Antibody variants against a DUF1059 domain-containing protein

Our target is a DUF1059 domain-containing protein from Chloroflexota, with this sequence: MLIRYSCKDMGLTCQFFVKGVTLEEVTKMAFDHVMEKHQDQFNNIQTEAEIERMQQALARSTRVVPG

We start from this antibody Fv: VH: EVQLVESGGGLVQPGGSLRLSCAASGFTLGLYKMNWVRQAPGKGLEWVGEIFDNGVFETTHYAESVKGRFTISRDDSKNSLYLQMNSLKTEDTAVYYCARDPWLTDEDTGEYINENPWGQGTTVTVSS VL: DIVMTQTPLSLSVTPGQPASISCKSSQSLVSDDGITYLNWVLQKPGQSPQRLIYEGSNRDSGVPDRFSGSGSGTDFTLKISRVEAEDVGVYYCMQDYDNWTFGQGTKLEIK

The two are predicted to dock like this:
């Protein structure tokens, strides 16, 4: 079983997805994608609290899928 | 125990308004994408709309048949979802259900929650 | 909007016999990474809807293994290998690729 993040599940119109073995791994890859490609929707994410809230939202935008 | 309980249905004349409520228990409603679905008498299920706050921003979407007339909102302090229905038409007569979208990792427990609970429904009748 | 078309709309089955319900979508429900956004929902008489199958073929908890979902792309099938009296109700396919859209429903009755 794998964990899959998708921008679709985040509520974005982007087609990006990523799969990984752990939630931590997937969330990190999703964060990097969003901060690179969706800065206009997340332009005030700078503090540790804001980053943590963002990472929690990304983690909740995941599904368990067949490996 | 996860529960969704709809209320606020009733009889209303065409052109009138009603506000439906969906009270959630056993989970934090504001963490999930929530849906309204309706079923006209003797007919199939019809999606009405959704609301989702991903923790960073909130989105809403509506079926074309209700866009501009219905508004979905929520009140996190009451753990409740609402459907404000304006300019009601006879074709809006239906049982209205709230339903929780699955596929969320519970931030408190770290568990994946792939459950799709529905409420019992509340009946709206739009008639002269 | 994605249109979901079910056939048949009504089905009368002798207990113990198989049943098959088809669902066709107006566009692919399979994402580029292979996720199938197709669900099967049952509404038993006098009850709220409840999901039976998600992602095309996965049974929800507590759903008997006589229910199976299959298909790909735009064509999907729900099969009941041996219909029982408790299976009576209306079956809907539902896509969650873009918002939610339901098929018209298939009413299953015991003959």
């Amino acid at each position: 079983m794998l964990i899959r993040y998708s921008c679709k599940d985040m509520g974005l119109t982007c087609q990006f997805f990523v799969k990984g073995v752990t939630l931590e791994e997937v969330t990190k890859m999703a964060f990097d994608h969003v901060m690179e490609k969706h800065q206009d929707q997340f332009n005030n994410i700078q503090t540790e609290a804001e980053i943590e809230r963002m990472q929690q939202a990304l983690a909740r935008s995941t599904r368990v899928v067949p490996g | 125990e996860v529960q969704l309980v709809e209320s606020g249905g009733g009889l209303v004349q065409p052109g009138g308004s009603l506000r439906l409520s969906c009270a959630a228990s056993g989970f934090t409603l504001g963490l999930y994408k929530m849906n309204w679905v309706r079923q006209a008498p003797g007919k199939g299920l019809e999606w009405v709309g959704e609301i989702f706050d991903n923790g960073v921003f909130e989105t809403t979407h509506y079926a074309e048949s209700v866009k501009g007339r219905f508004t979905i909102s929520r009140d996190d302090s009451k753990n409740s979802l609402y459907l404000q229905m304006n300019s009601l038409k006879t074709e809006d007569t239906a049982v209205y259900y709230c339903a929780r979208d699955p596929w969320l990792t519970d931030e408190d427990t770290g568990e994946y929650i792939n459950e799709n609970p529905w409420g019992q429904g509340t009946t709206v009748t739009v008639s002269s | 909007d994605i249109v979901m078309t079910q056939t048949p709309l009504s089905l009368s089955v002798t207990p113990g016999q198989p049943a098959s319900i088809s669902c066709k979508s107006s566009q692919s429900l399979v994402s580029d990474d292979g996720i199938t956004y197709l669900n099967w929902v049952l509404q038993k008489p006098g009850q709220s809807p409840q999901r039976l199958i998600y992602e095309g073929s996965n049974r929800d908890s507590g759903v008997p293994d006589r229910f199976s979902g299959s298909g790909s792309g735009t064509d999907f099938t729900l099969k009941i290998s041996r219909v029982e009296a408790e299976d009576v109700g209306v079956y809907y396919c539902m896509q969650d690729y873009d918002n939610w859209t339901f098929g018209q429903g298939t009413k299953l009755e015991i003959k």

Every structure and every effect on binding here is predicted by computation, and none has been measured.

We begin with heavy-chain W103D, numbering sequentially along each chain. This variant is predicted to engage the target about as strongly as the starting design, which remains our best so far, the incumbent. In CDR-H3, Trp103 rests against target Arg63, whereas aspartate only grazes target Arg60. Light-chain Asp96 also loses its salt bridge to target Arg63, while heavy-chain Thr105 gains a hydrogen bond to the target backbone. The large ring seems dispensable in this setting.

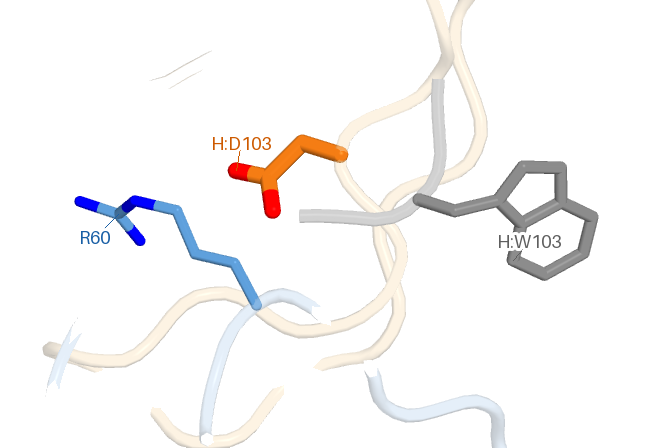
Heavy-chain W103D is shown with the old binder laid onto the new pose, the old side chain gray, the new one orange and target Arg60 blue. Dashes in these pictures mark polar contacts in a single prediction; the text counts only contacts that most of the models share.

Heavy-chain T105Y, in the same loop, brings a predicted gain in affinity and becomes the incumbent. Threonine touches target Leu23 and hydrogen bonds to Thr62. Tyrosine keeps Leu23, adds contact with target Ala59 and Arg60, and forms a backbone-to-backbone hydrogen bond with Arg60. Meanwhile, heavy-chain Tyr112 takes over the hydrogen bonding to target Thr62. The broader surface covered by the ring probably outweighs some contacts lost by the light chain.

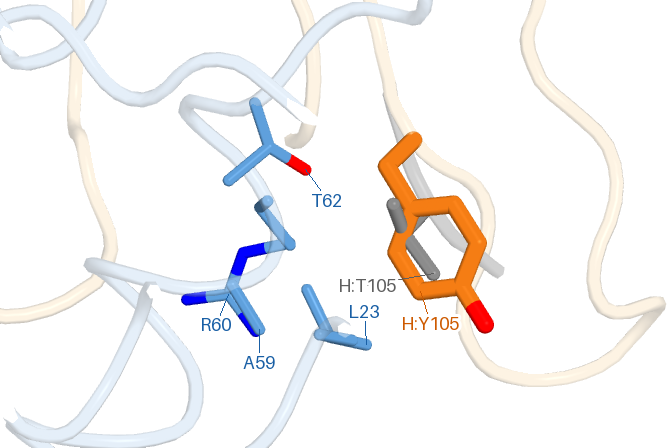
Heavy-chain T105Y is shown with target Leu23, Ala59, Arg60 and Thr62.

The modeled complex suggests that heavy-chain Y112L, also in CDR-H3, greatly loosens binding relative to the incumbent, so we keep tyrosine. Its ring lies along target Thr62, Arg63 and Val64, while leucine reaches only Val64 and loses the hydrogen bond to Thr62. Being hydrophobic is apparently not enough here. A flat ring may cover this target strand in a way that a branched side chain cannot.

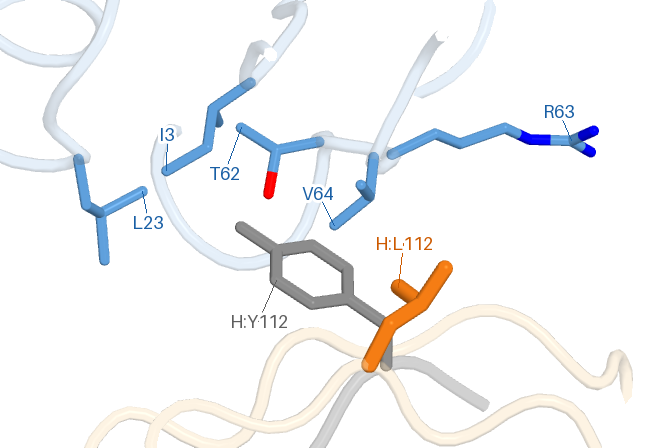
Heavy-chain Y112L appears beside target Ile3, Leu23, Thr62, Arg63 and Val64.

The heavy-chain Y112W variant is predicted to engage the target far more strongly than the incumbent, and we carry it forward. Tryptophan keeps contact with target Arg63 and Val64 and still hydrogen bonds to Thr62. It also bonds to the backbone of Thr62 and reaches target Ile3. A plausible reading is that its aromatic face fits the nonpolar surface of Ile3 and Val64 better than tyrosine's hydroxyl-tipped ring does.

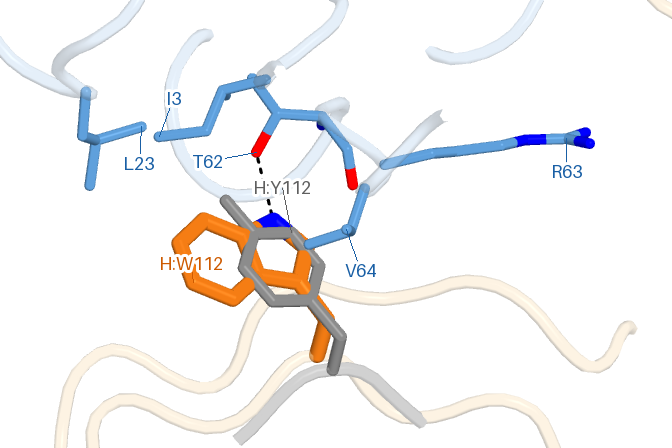
Heavy-chain Y112W appears beside target Ile3, Leu23, Thr62, Arg63 and Val64.

Heavy-chain Y105D brings a large predicted loss of affinity, and Tyr105 stays. Where tyrosine meets target Leu23, Ala59 and Arg60, aspartate finds no lasting contact. Its neighbors suffer too: heavy-chain Leu104 leaves target Arg60, and heavy-chain Glu107 loses its salt bridge to that residue. You might expect an acid to suit a nearby arginine, but this position seems to need a side chain that covers surface and helps seat the loop.

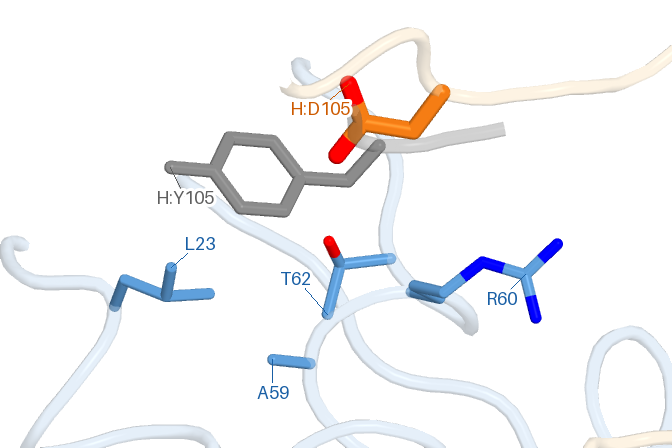
Heavy-chain Y105D is drawn with target Leu23, Ala59, Arg60 and Thr62.

Turning to CDR-L1, the model suggests that light-chain D33E loosens binding sharply, so the incumbent stands. Aspartate and glutamate both lie against target Arg4 and Phe17, and both form a salt bridge with Arg4. Elsewhere, light-chain Ile35 loses target Val65 while other contacts appear. These changes do not explain so large an effect, although the extra methylene may be awkward to accommodate.

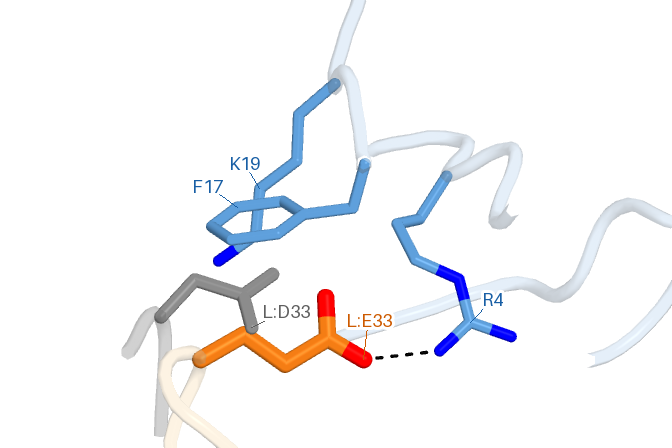
Light-chain D33E is shown with target Arg4, Phe17 and Lys19.

The light-chain D33A variant is expected to bind far less strongly than the incumbent, and we set it aside. Alanine still touches target Arg4 and Phe17 but cannot form the salt bridge. Taken with the glutamate result, this suggests that the position needs both a negative charge and the short reach of aspartate.

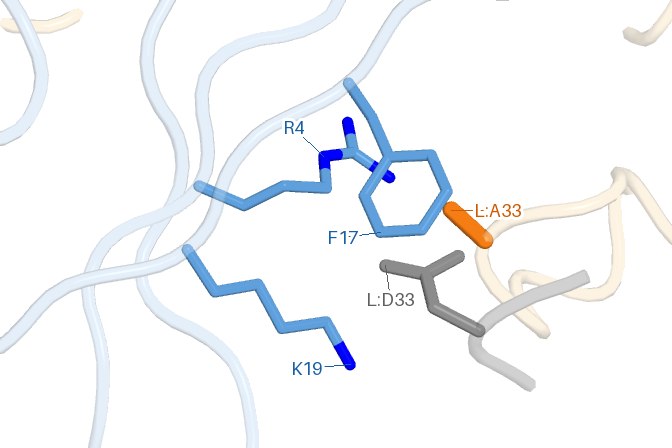
Light-chain D33A is shown with target Arg4, Phe17 and Lys19.

With heavy-chain W112I, predicted affinity falls steeply, and we retain tryptophan. The variant cannot be placed reliably on the target, so we cannot say what becomes of the contacts with target Ile3, Thr62, Arg63 and Val64. The outcome does echo that of leucine, and points to a poor fit for branched aliphatic side chains here.

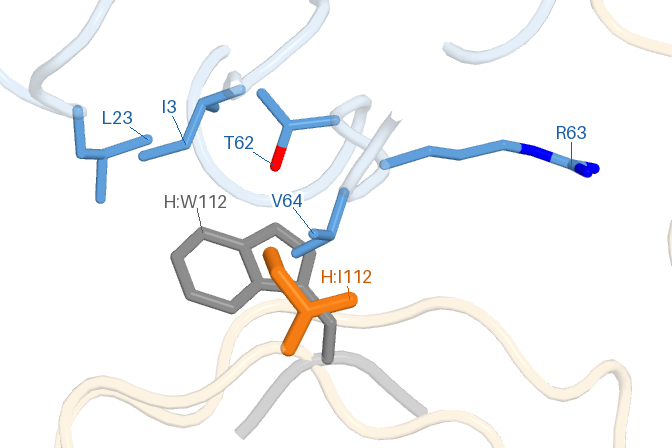
Heavy-chain W112I is drawn with target Ile3, Leu23, Thr62, Arg63 and Val64.

In CDR-H2, the modeled complex suggests that heavy-chain V56F tightens binding, and this variant becomes the incumbent. Valine touches target Phe42 and Met54. Phenylalanine keeps both and extends to target Ile45, Arg53 and Ala57. This largely nonpolar patch, where a loop meets a helix, seems to have room that valine leaves unfilled. Farther away, light-chain Asp32 gains a backbone hydrogen bond to target Lys19, and light-chain Asp96 loses its own to target Lys8.

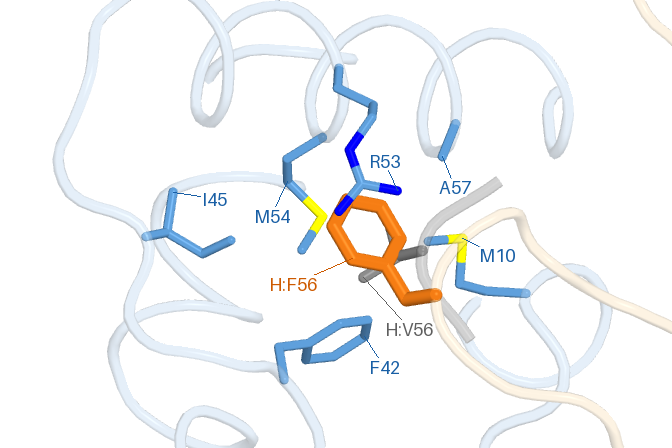
Heavy-chain V56F appears among target Met10, Phe42, Ile45, Arg53, Met54 and Ala57.

The heavy-chain W112F variant is predicted to hold the target about as strongly as the incumbent, so Trp112 stays. Phenylalanine gives up the hydrogen bonds to target Thr62, yet lies against that residue along with Ile3, Arg63 and Val64. We can infer that an aromatic face reaching Ile3 matters more at this position than hydrogen bonding does.

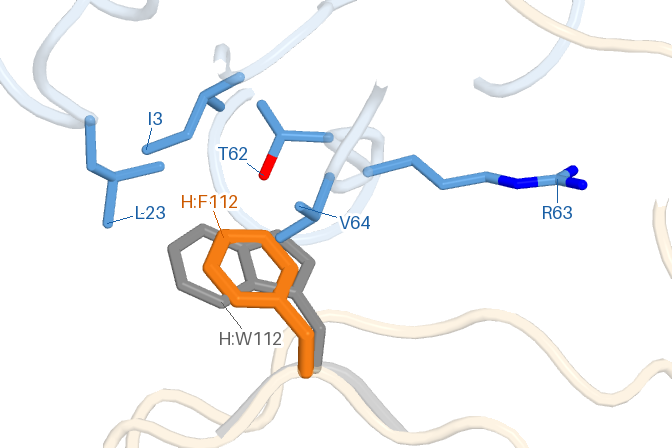
Heavy-chain W112F is shown with target Ile3, Leu23, Thr62, Arg63 and Val64.

Light-chain D32G leaves predicted affinity roughly level and is not carried forward. In CDR-L1, Asp32 leans on target Phe17 and makes a backbone hydrogen bond to Lys19, while glycine only brushes those residues. This aspartate appears to contribute little, in contrast to light-chain Asp33 right beside it.

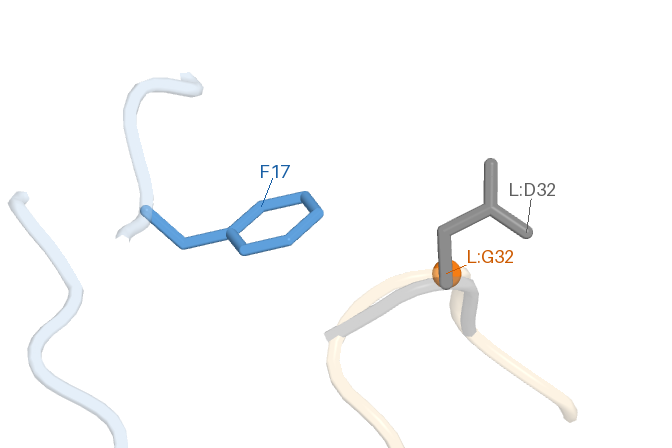
Light-chain D32G is drawn beside target Phe17.

The model suggests that light-chain I35L makes little difference to binding, and the incumbent stands. Isoleucine, in CDR-L1, contacts target Arg4, Arg63 and Val65, and leucine retains only Arg4. Some hydrogen bonding is lost elsewhere, but light-chain Asp33 gains a salt bridge to target Lys19. These shifts may offset one another, or the lost contacts may simply be worth little.

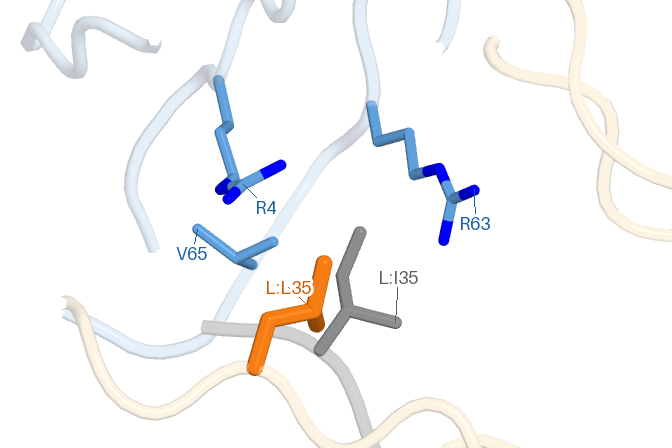
Light-chain I35L appears with target Arg4, Arg63 and Val65.

The light-chain D32F variant is computed to bind about as strongly as the incumbent, so we keep aspartate. Phenylalanine preserves both the contact with target Phe17 and the backbone hydrogen bond to Lys19. Setting one ring beside another brings no evident reward. With aspartate, glycine and phenylalanine faring alike, the position looks permissive.

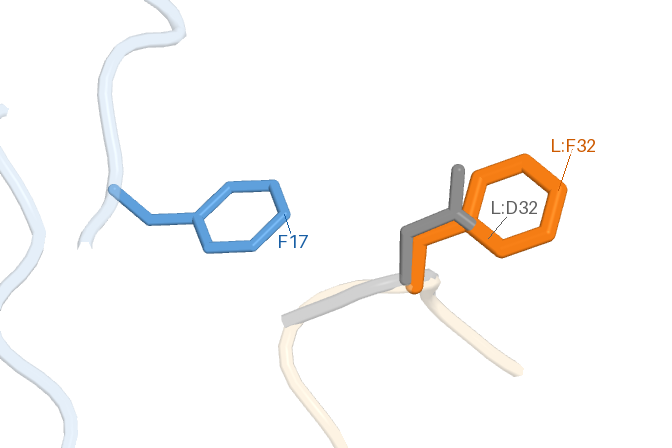
Light-chain D32F is drawn beside target Phe17.

For light-chain Y37F, the prediction is near parity in affinity, and the incumbent is unchanged. This CDR-L1 tyrosine hydrogen bonds to target Arg4 and Lys8. Without its hydroxyl, the ring merely skims target Lys8 and Arg63. Those bonds may offer little net benefit, since water can also satisfy such polar groups, or a regained backbone bond from light-chain Asp96 to target Lys8 may compensate.

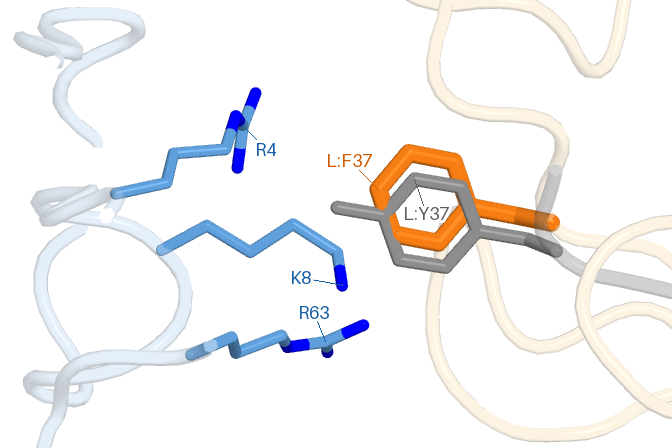
Light-chain Y37F is shown with target Arg4, Lys8 and Arg63.

In CDR-L3, the modeled complex suggests that light-chain Y97L leaves binding much as it is, and we stay with tyrosine. Tyr97 rests on target Lys8 and hydrogen bonds to Gln15, whereas leucine makes only glancing contact with Lys8. Light-chain Tyr37 also loses its bond to that lysine. These contacts around target Lys8 seem to bear little of the load.

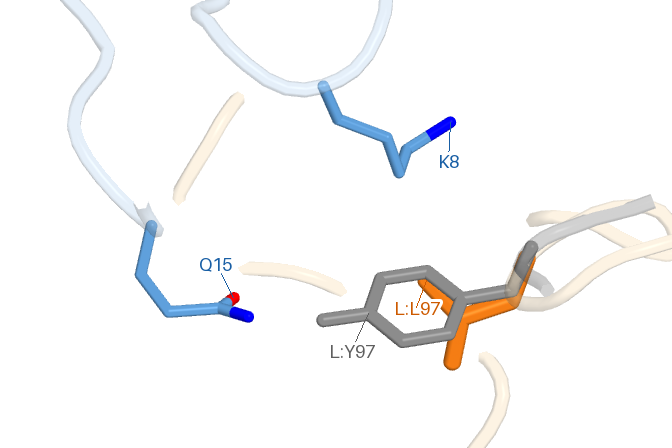
Light-chain Y97L appears with target Lys8 and Gln15.

The heavy-chain N54Q variant is predicted to engage the target far less strongly than the incumbent, and we set it aside. In CDR-H2, Asn54 nestles against target Met10 and hydrogen bonds to its backbone. Glutamine carries the same amide farther out and holds no stable contact. The surrounding contacts rearrange: heavy-chain Gly55 loses its backbone bond to target Arg53, and heavy-chain Phe56 trades target Arg53 and Met54 for Met10 and Leu12. Exact reach probably matters here, and a new salt bridge from heavy-chain Asp53 to target Arg60 does not make up the difference.

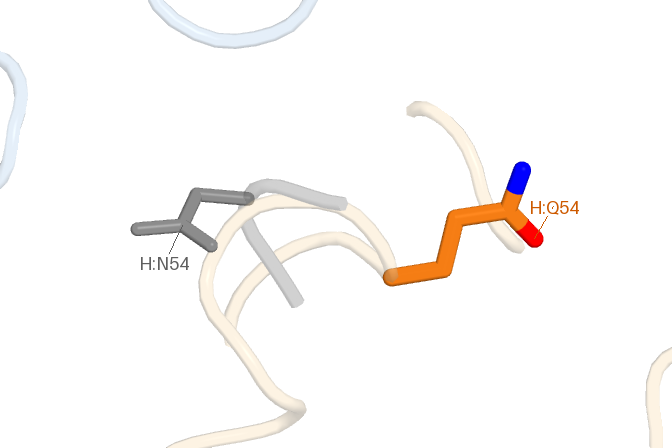
Heavy-chain N54Q is shown with the old binder laid onto the new pose and no target residue close enough to draw.

Heavy-chain F52H brings a predicted loss of affinity, so Phe52 stays. This CDR-H2 ring sits against target Met10 and Gly11, while histidine has only faint contact with them and with Asp9. Farther off, heavy-chain Trp112 loses its hydrogen bond to the backbone of target Thr62. The smaller, more polar ring is probably a poorer partner for methionine.

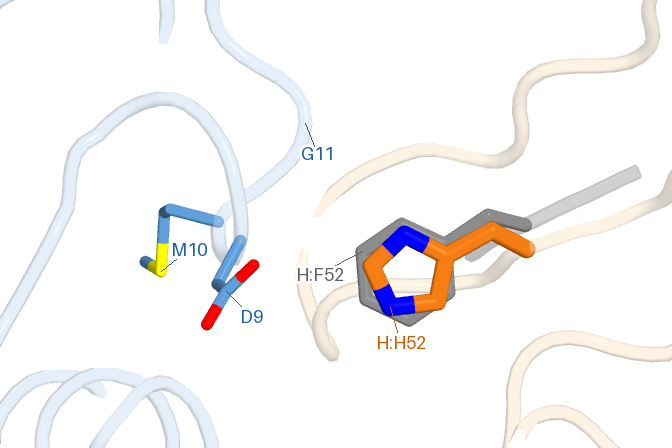
Heavy-chain F52H is drawn with target Asp9, Met10 and Gly11.

The model suggests that heavy-chain N54S greatly loosens binding, and the incumbent stands. Serine keeps neither asparagine's contact with target Met10 nor the bond to its backbone, and heavy-chain Gly55 again loses its bond to target Arg53. Since a shorter and a longer polar side chain both fare badly, asparagine seems to place its amide just where this loop needs an anchor.

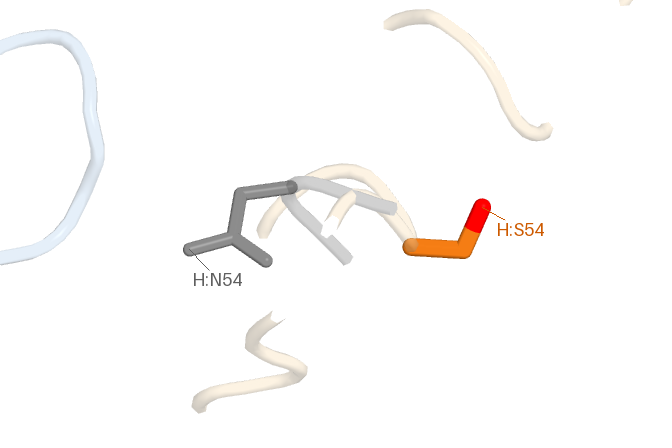
Heavy-chain N54S is shown with the old binder laid onto the new pose and no target residue close enough to draw.

The best design overall carries the heavy-chain mutations V56F, T105Y and Y112W, with the light chain unchanged. It is predicted to bind far better than the starting design, and its interface is modeled with confidence. Here is its sequence: VH: EVQLVESGGGLVQPGGSLRLSCAASGFTLGLYKMNWVRQAPGKGLEWVGEIFDNGFFETTHYAESVKGRFTISRDDSKNSLYLQMNSLKTEDTAVYYCARDPWLYDEDTGEWINENPWGQGTTVTVSS VL: DIVMTQTPLSLSVTPGQPASISCKSSQSLVSDDGITYLNWVLQKPGQSPQRLIYEGSNRDSGVPDRFSGSGSGTDFTLKISRVEAEDVGVYYCMQDYDNWTFGQGTKLEIK

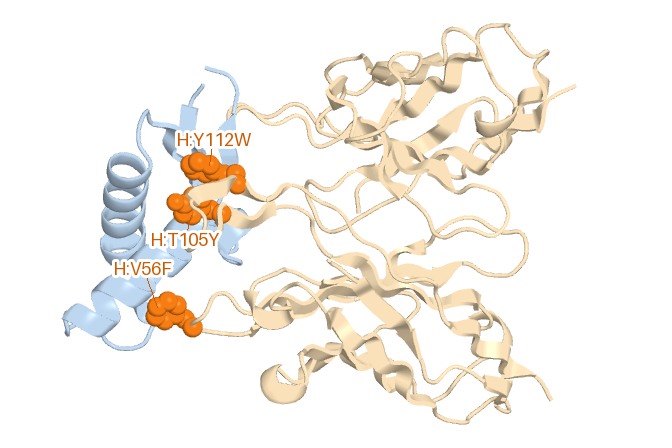
The whole final complex shows the target in pale blue and the binder in pale orange, with side chains that differ from the start as orange spheres.

So what does this target want from a binder? The predictions favor aromatic rings on the heavy chain: phenylalanine at 56 for the patch around target Phe42 and Met54, phenylalanine at 52 against target Met10, and tyrosine at 105 across target Leu23, Ala59 and Arg60. At heavy-chain 112 they favor tryptophan or phenylalanine, reaching target Ile3 and Val64. They also favor precisely sized polar residues, with heavy-chain Asn54 bonding to the backbone of target Met10 and light-chain Asp33 pairing with target Arg4.

There appears to be more freedom at heavy-chain 103 and light-chain 32, 35, 37 and 97, at least for the single mutations we have seen. What the predictions advise against is a branched aliphatic residue at heavy-chain 112, aspartate at heavy-chain 105, histidine at heavy-chain 52, and lengthening or trimming heavy-chain Asn54 or light-chain Asp33, however conservative the mutation looks.